Binder design against PhnG

The target was the phosphonate C-P lyase system protein PhnG from Hyphomicrobiales.

Target sequence: MAASSRPAAQKRPGSERLRQSTMSVLLAASPAEFAMAEATIGPLPAFRHLRRPETGLLMLRGRIGGEGARFNLGEATVTRCFVITEAGTEGAAYHLGRDLAKTEKAALFEALAREPPWADKVEAVLLAPVRARVAEERRSKAAASAATRVEFFTMVRGEDQR

Starting minibinder sequence: SKKMEILIDLLEQYYKPLEHMDINDKQIDKLEEEIDFVSEAPEKVLSKKEKKKMLKDLRKELKEVEEEYDEHEEEAKELSEEIEEVKAQ

Folding the sequences together gives this model.
């Protein structure tokens, strides 16, 4: 019964969604975007590792045709890192791949995104610009996909139906 | 320290559902794209009967992935509360 989780979930609606969204934005950030943020913000606060960047596995699960129980589709390489700032804010990141340096940097910025006074700076110089680029890329991809569907269906219907 | 070891263990548990939520978002995007494709197919590509069945199956799968996302979110919320309790000790 899910009733026991309703009051707590209502007190913090979407907080885990927000944190997942921030992690996704940092995962999407390019090395150039991180470098620009660092140059703009200046020296970052001290931090230490709760988990140094380490490569491991993530089990991929799925269903066939929507009928069956979930099963393992395979494994993906994932790098994970956990940090904690001097002020006590923990941060985490993952990366599908083996980029240890990016994962560490993402973990630090994930913590700083929730730590005053850094939160406003990180939002302005890193998260907002990356979010805008990703949104534009999604709009371009959606437009291209729609155009491909129109072109494909026009071809299948034959040229005489125009 | 013991507290820190417990915190690290909880954080490792906490971030896995967040990873899965991100994967679920990508699955949802793909399913929505497939639904658009099937919906727009002309009858000579997919008959009305074929289209109806495919959309029913795709929408069922979409609902299941959305439910999976919600389950991961709930798991993460419970772990977040546990993490905050440990930090307050």
């Amino acid at each position: 019964m899910a009733a026991s989780s309703r009051p707590a979930a209502q007190k913090r609606p979407g907080s885990e969604r927000l944190r997942q969204s921030t992690m996704s934005v940092l995962l999407a950030a390019s090395p150039a975007e991180f470098a620009m943020a660092e140059a703009t913000i200046g020296p970052l606060p001290a931090f230490r590792h709760l988990r140094r960047p380490e490569t491991g596995l993530l089990m991929l699960r799925g269903r066939i045709g929507g009928e069956g129980a979930r099963f393992n589709l395979g494994e993906a390489t994932v790098t994970r890192c956990f940090v904690i700032t001097e002020a006590g804010t923990e941060g985490a990141a993952y990366h599908l791949g083996r980029d240890l340096a990016k994962t560490e940097k993402a973990a630090l910025f994930e913590a700083l995104a929730r730590e005053p006074p850094w939160a406003d700076k990180v939002e302005a110089v890193l998260l907002a610009p990356v979010r805008a680029r990703v949104a534009e890329e999604r709009r371009s991809k959606a437009a291209a996909s729609a155009a491909t569907r129109v072109e494909f269906f026009t071809m299948v219907r034959g040229e005489d139906q125009r | 320290s013991k507290k820190m070891e417990i915190l690290i263990d909880l954080l490792e548990q906490y971030y896995k559902p967040l990873e899965h939520m991100d994967i679920n978002d990508k699955q949802i995007d793909k399913l929505e794209e497939e639904i658009d494709f099937v919906s727009e197919a002309p009858e000579k590509v997919l008959s009305k009967k074929e289209k109806k069945k495919m959309l029913k199956d795709l929408r069922k799968e979409l609902k299941e992935v959305e439910e999976e996302y919600d389950e991961h979110e709930e798991e993460a919320k419970e772990l977040s509360e546990e993490i905050e309790e440990v930090k307050a000790q």

All structures and binding outcomes here were predicted by computer, not measured.

Step 1. The E12L, D25Q, K87R variant was predicted to bind worse than the starting design and was dropped. Binder L12 still touched target F82 but could not keep the glutamate's salt bridge to target R51, and binder position 25 lost its hydrogen bond to target Q20. Binder R87 paired with target E90 and E110 but lay near the like charge of target R114. The binder shifted, and any of these changes may have contributed.

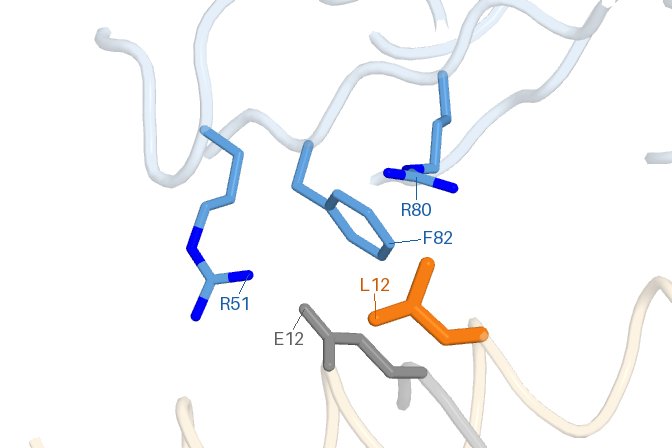
E12L beside target R51, R80 and F82, with the old side chain gray, the new one orange and target residues blue. The close-ups each come from a single predicted structure, whose polar contacts are dashed; some don't hold up in repeat predictions, and the text doesn't count them.

Step 2. Introduced into the starting design, K30M, D36E and E68S produced no net change in predicted binding and were not kept. Binder position 68 gave up its salt bridge to target R70, while M30 made no lasting contact. New bridges, from binder E36 to target R149 and from binder E71 to target R63 and R70, may have made up the difference.

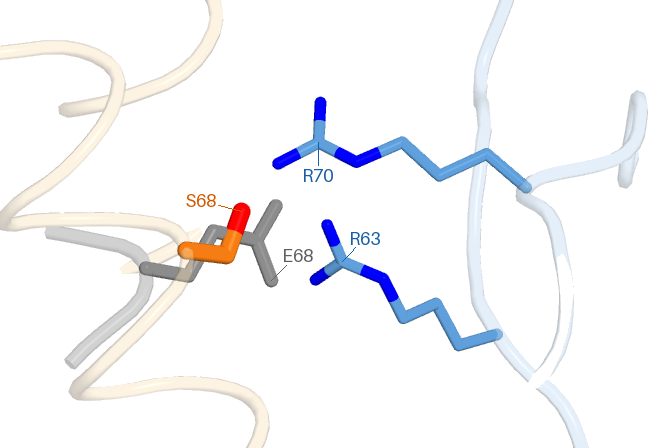
E68S with target R63 and R70.

Step 3. With Y14F, Y15F and E64W in place, modelled binding was weaker than for the starting design, which stayed. Removing the tyrosine hydroxyls removed hydrogen bonds from binder position 14 to target E16 and from position 15 to target R19. Binder W64 settled against target R63 and G66, but the binder moved and lost hydrogen bonds to target Q20 and S24. The polar losses probably outweighed the added packing.

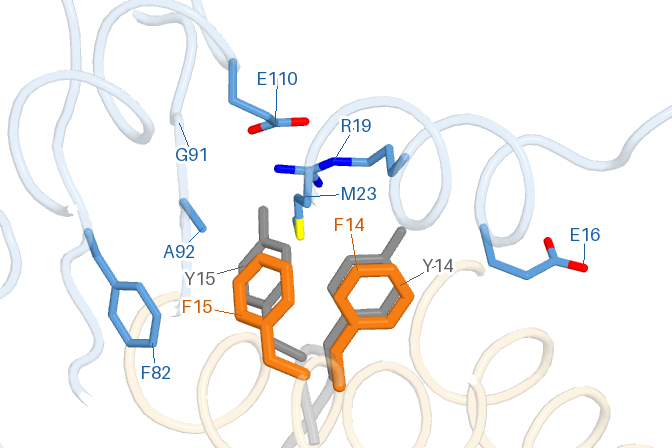
Y15F and Y14F among target E16, R19, M23, F82 and A92.

Step 4. The M4I, E64Y, A76K variant was predicted to bind far worse and was discarded. Binder M4 had rested on target L50 and binder A76 on target E16, while E64 had only grazed target R63. The variant could not be placed reliably on the target, so no new contacts were available to explain the loss.

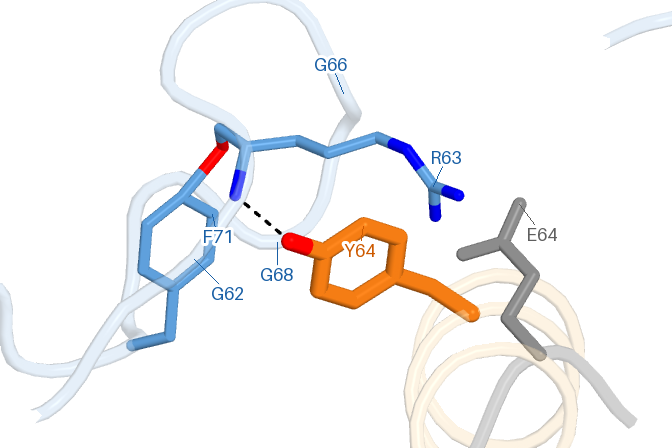
E64Y with target R63, G66 and F71.

Step 5. Together, Y15W, L18D, F37L and E68D produced a large loss in computed binding and were rejected. The binder's position became uncertain. Its Y15 and L18 had both covered target M23, with Y15 also reaching target F82 and A92. A bulkier ring and a carboxylate may have suited that nonpolar patch poorly, although the other replacements also altered interface residues.

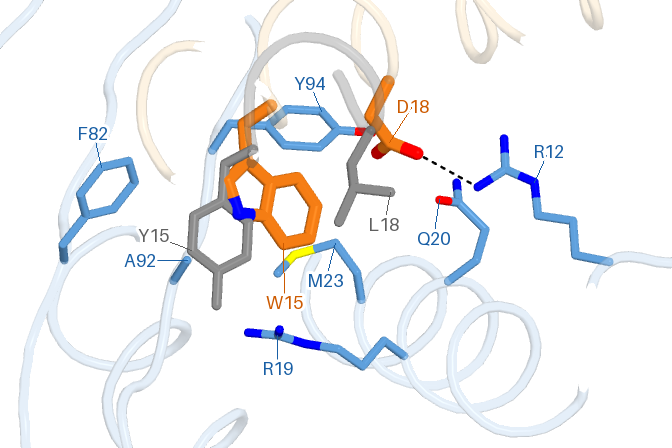
Y15W and L18D with target R19, M23, F82 and Y94.

Step 6. With E19Y, M21Q, E74T and A76R in place, predicted binding was far weaker, and the starting design stayed. Binder Y19 traded a salt bridge with target R80 for packing against target L58, L60 and L96, and binder R76 paired with target E16. However, Q21 lost most of the methionine's contact with target R17 and Q20, the binder shifted, and hydrogen bonds to target R19 and Y94 disappeared. No single replacement could be blamed.

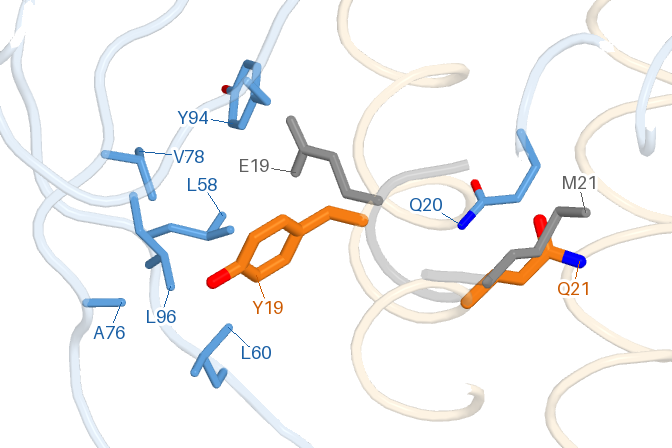
E19Y and M21Q with target Q20, L58, L60 and L96.

Step 7. The M4Y, E12W, P42E, K87H variant bound far worse in the prediction and was dropped. No dependable arrangement of the complex emerged. Binder E12 and K87 had formed salt bridges with target R51 and E90, respectively, and binder P42 had lain against target F153. Removing those charge pairs while putting an acid beside an aromatic ring was a plausible cause.

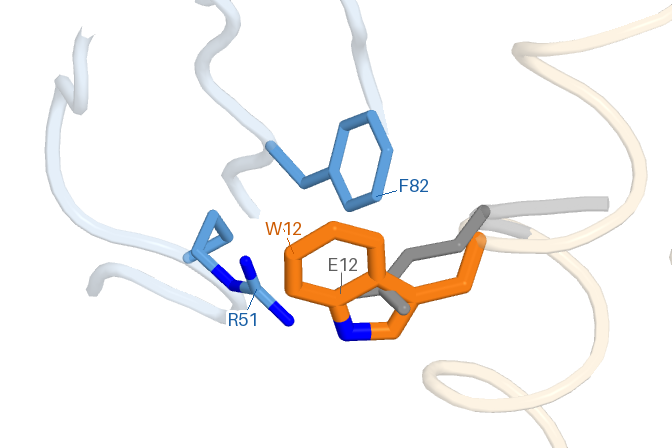
E12W with target R51 and F82, the variant superimposed on the earlier design's pose.

Step 8. Introduced into the starting design, L11W, L18R, F37Y and Y69E produced a large loss in predicted binding and were discarded. The new contacts could not be determined with confidence. All the replaced residues had packed against the target, including binder L11 against target F82 and binder Y69 against target R17. As in step 5, a charge replaced the leucine facing target M23, a suggestive parallel but not an isolated test.

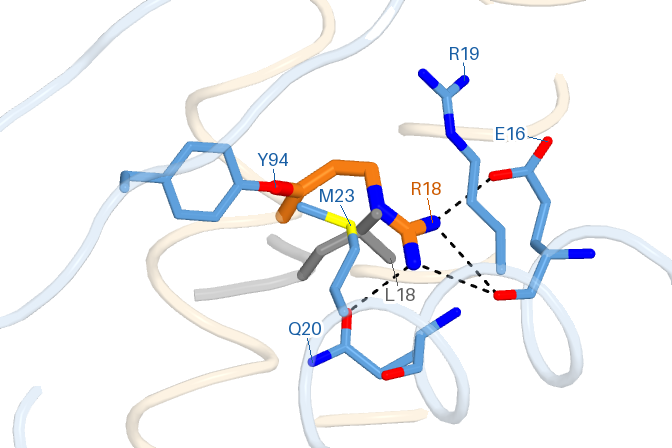
L18R with target E16, R19, Q20 and M23.

Step 9. With I6K, E68S and K77A in place, computed binding was about the same, and the starting design was retained. Binder position 6 stayed out of the interface, S68 lost the salt bridge to target R70, and A77 only brushed target E16, where the lysine had packed. No new contacts appeared, suggesting that neither lost interaction mattered much.

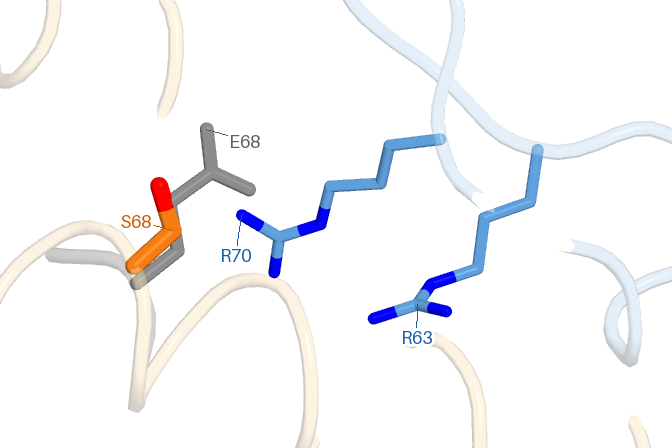
E68S shown with target R63 and R70.

Step 10. The K16E, E19F, E68S variant was predicted to bind better and became the best design so far. Binder F19 gave up the salt bridge to target R80 and spread across target L58, L60, V78, Y94 and L96, a largely hydrophobic strand surface suited to an aromatic ring. Binder E16 also reached target L58, and binder Y14 gained a hydrogen bond to target R19, although D22 left target Y94. Since E68S had appeared in neutral variants, the gain probably came from position 19, position 16 or both.

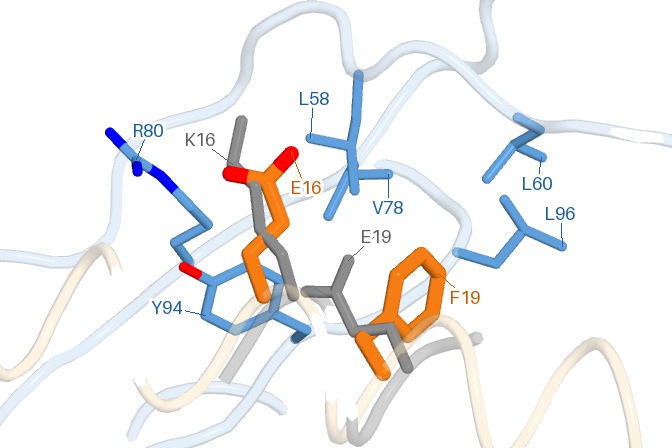
E19F and K16E with target L58, L60, V78, R80, Y94 and L96.

Step 11. Introduced into the best design so far, D29E, K30A, V65A and H72F produced a gain in predicted binding and were carried forward with the step 10 replacements. Binder F72 lay against target R61 and R70, where histidine had made no stable contact; arginine's flat head and aliphatic stem both offer surface to a ring. The longer binder E29 kept its salt bridge to target R138 and added packing, and binder E33 joined it there. Neither alanine held a target contact. The share of each replacement remained unresolved.

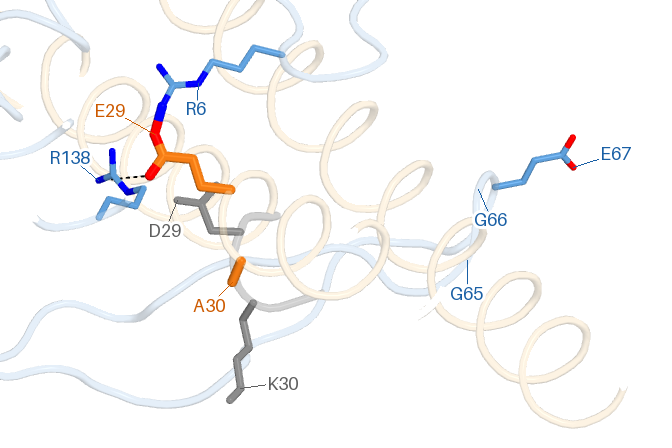
D29E and K30A with target G65, G66 and R138.

Step 12. With Y15V, E33Q and E64Y in place, modelled binding was about the same as for the step 11 design, which stayed. Binder V15 kept contact with target F82 but lost the tyrosine's hydrogen bonds to target R19 and E110, and Q33 lost the bridge to target R138. Binder Y64 lay along target G65, G66 and E67 and hydrogen bonded to E67, perhaps compensating.

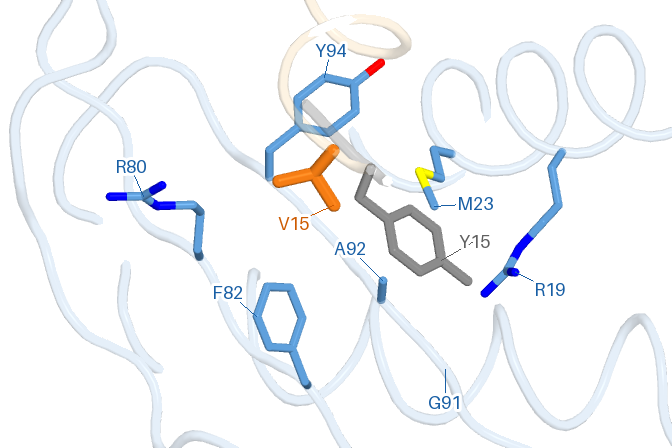
Y15V with target R19, M23, R80 and F82.

Step 13. The L18N, F19M, I28L, E29Q variant was predicted to bind about as well and was not adopted. Binder M19 covered target L58, V78, Y94 and L96 as phenylalanine had, suggesting that a flexible hydrophobic chain could also serve. Uncharged binder N18 still touched target M23, Q29 held target R138 through a hydrogen bond instead of a salt bridge, and L28 stayed clear of the target.

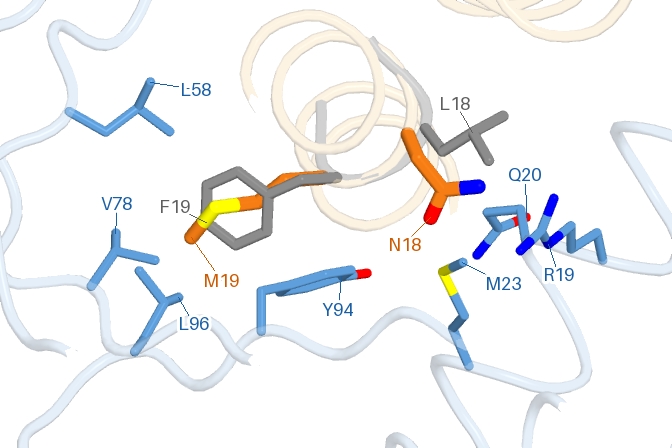
F19M and L18N with target M23, L58, V78, Y94 and L96.

Step 14. Added to the best design so far, Y14K, E16L, H20V and E64H produced a large loss in computed binding and were rejected. Binder K14 paired with target E16 but brought a positive charge close to target R19. Binder L16, V20 and H64 lost their predecessors' contacts with target L58, L60, R61 and G65. Binder F72 and E75 also let go of target R61, so the unravelling of contacts around that arginine was a likely contributor.

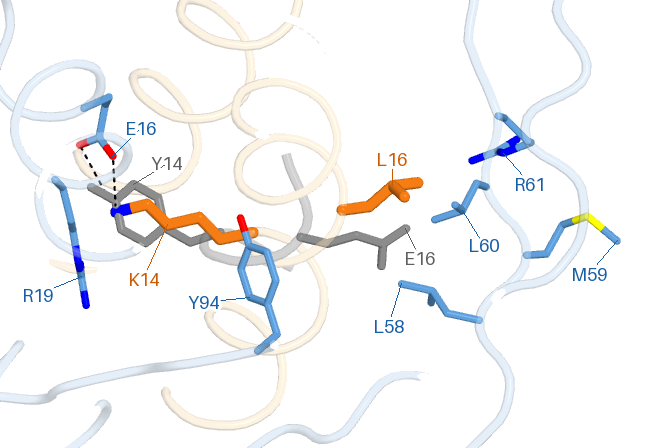
Binder Y14K and E16L with target E16, R19, L58 and R61.

Step 15. With E12I, Y15F and H20W in place, predicted binding was weaker than for the best design so far, and the variant was dropped. Binder I12 lost the salt bridge to target R51, and F15 kept most of its packing but no hydrogen bonds. Binder W20 touched target L60 but lost histidine's hydrogen bond to the backbone of target R61. Nonpolar contact apparently did not substitute for these polar links.

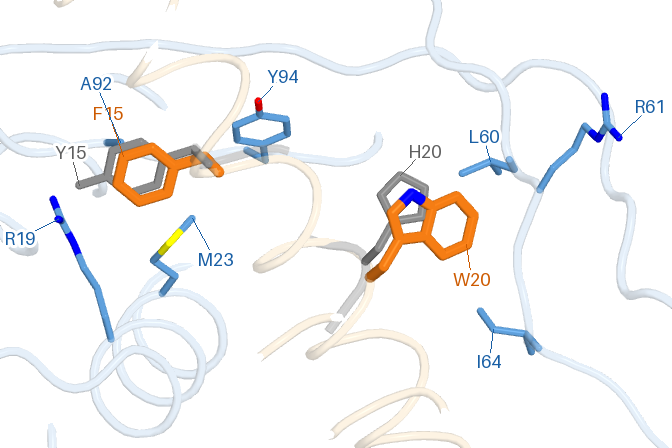
Y15F and H20W with target R19, M23, L60 and R61.

Step 16. The D25L, E29D, F72Y, K87E variant was predicted to bind far worse and was discarded. Binder E87 turned a salt bridge with target E90 into a meeting of like charges, and Y72 kept target R70 but lost R61. The binder shifted, and its Y14 left target E16. These changes seemed likelier causes than binder D29, which still paired with target R138, or L25, which stayed at the margin of target Q20.

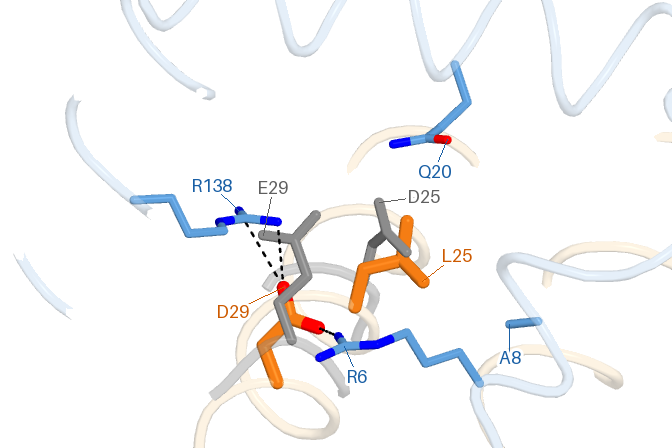
E29D and D25L with target R6, Q20 and R138.

Step 17. Introduced into the best design so far, E16K, E29D, F72H and E75Q produced a loss in modelled binding and were not kept. Binder positions 16 and 75 both lost salt bridges to target R61, and H72 lacked the phenylalanine's packing against target R61 and R70. The binder moved and its H20 also left target R61, while D29 still held target R138. This again pointed to the contacts around target R61.

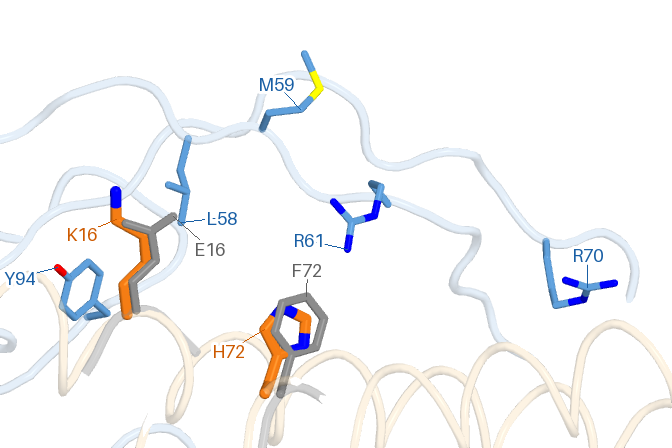
Binder E16K and F72H with target L58, R61 and R70.

Step 18. With E16K, H20Q and E29D in place, predicted binding was about the same as for the best design so far, which stayed. Binder K16 lost the bridge to target R61 but still touched target L58. Binder Q20 reproduced histidine's packing and its hydrogen bond to the target R61 backbone, and D29 held target R138. As E16K and E29D were tolerated here, the step 17 loss more likely came from F72H, E75Q or both.

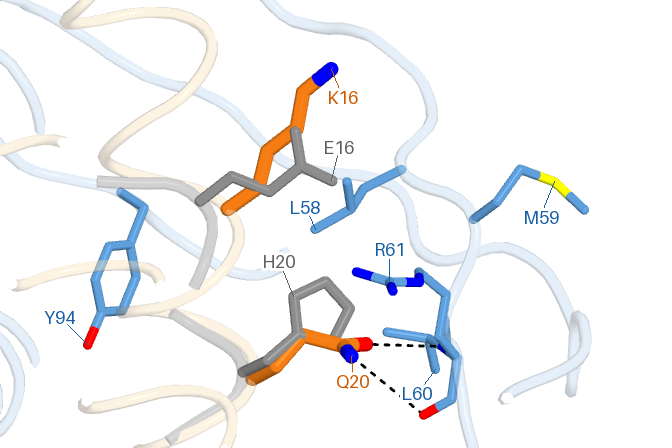
Binder H20Q and E16K with target L58, L60 and R61.

The best design overall came from step 11. It carried K16E, E19F, D29E, K30A, V65A, E68S and H72F, had a confidently modelled interface, and was predicted to bind far better than the start.

Final sequence: SKKMEILIDLLEQYYEPLFHMDINDKQIEALEEEIDFVSEAPEKVLSKKEKKKMLKDLRKELKEAEESYDEFEEEAKELSEEIEEVKAQ

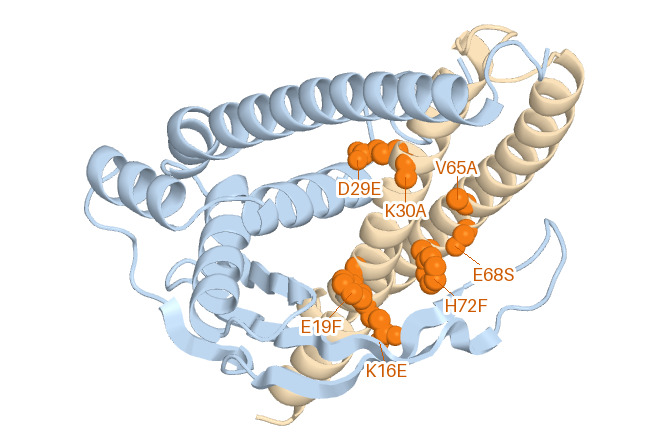
The final complex, with the target pale blue, the binder pale orange and side chains that differ from the start as orange spheres.

Because replacements always came in groups, the preferences of single positions were inferences. The predictions favored a hydrophobic side chain, phenylalanine or methionine, at binder position 19, over target L58, V78, Y94 and L96. They also favored surrounding target R61 with phenylalanine at binder position 72, an acid at 75, and histidine or glutamine at 20 to reach its backbone. Elsewhere they favored keeping binder E12 opposite target R51, binder K87 opposite target E90, and binder Y14, Y15, M21 and an uncharged residue at 18 along the target helix from E16 to M23. Binder position 29 accepted an acid or an amide against target R138, position 16 tolerated either charge, and the salt bridge from 68 appeared dispensable.

The predictions disfavored variants that placed like charges beside target R19 or E90, put a charge against target M23, replaced binder E12 with a nonpolar residue, or stripped several contacts from target R61. Both Y15F variants also fared worse, although the neutral variant containing Y15V suggested that this hydroxyl was not essential in every setting.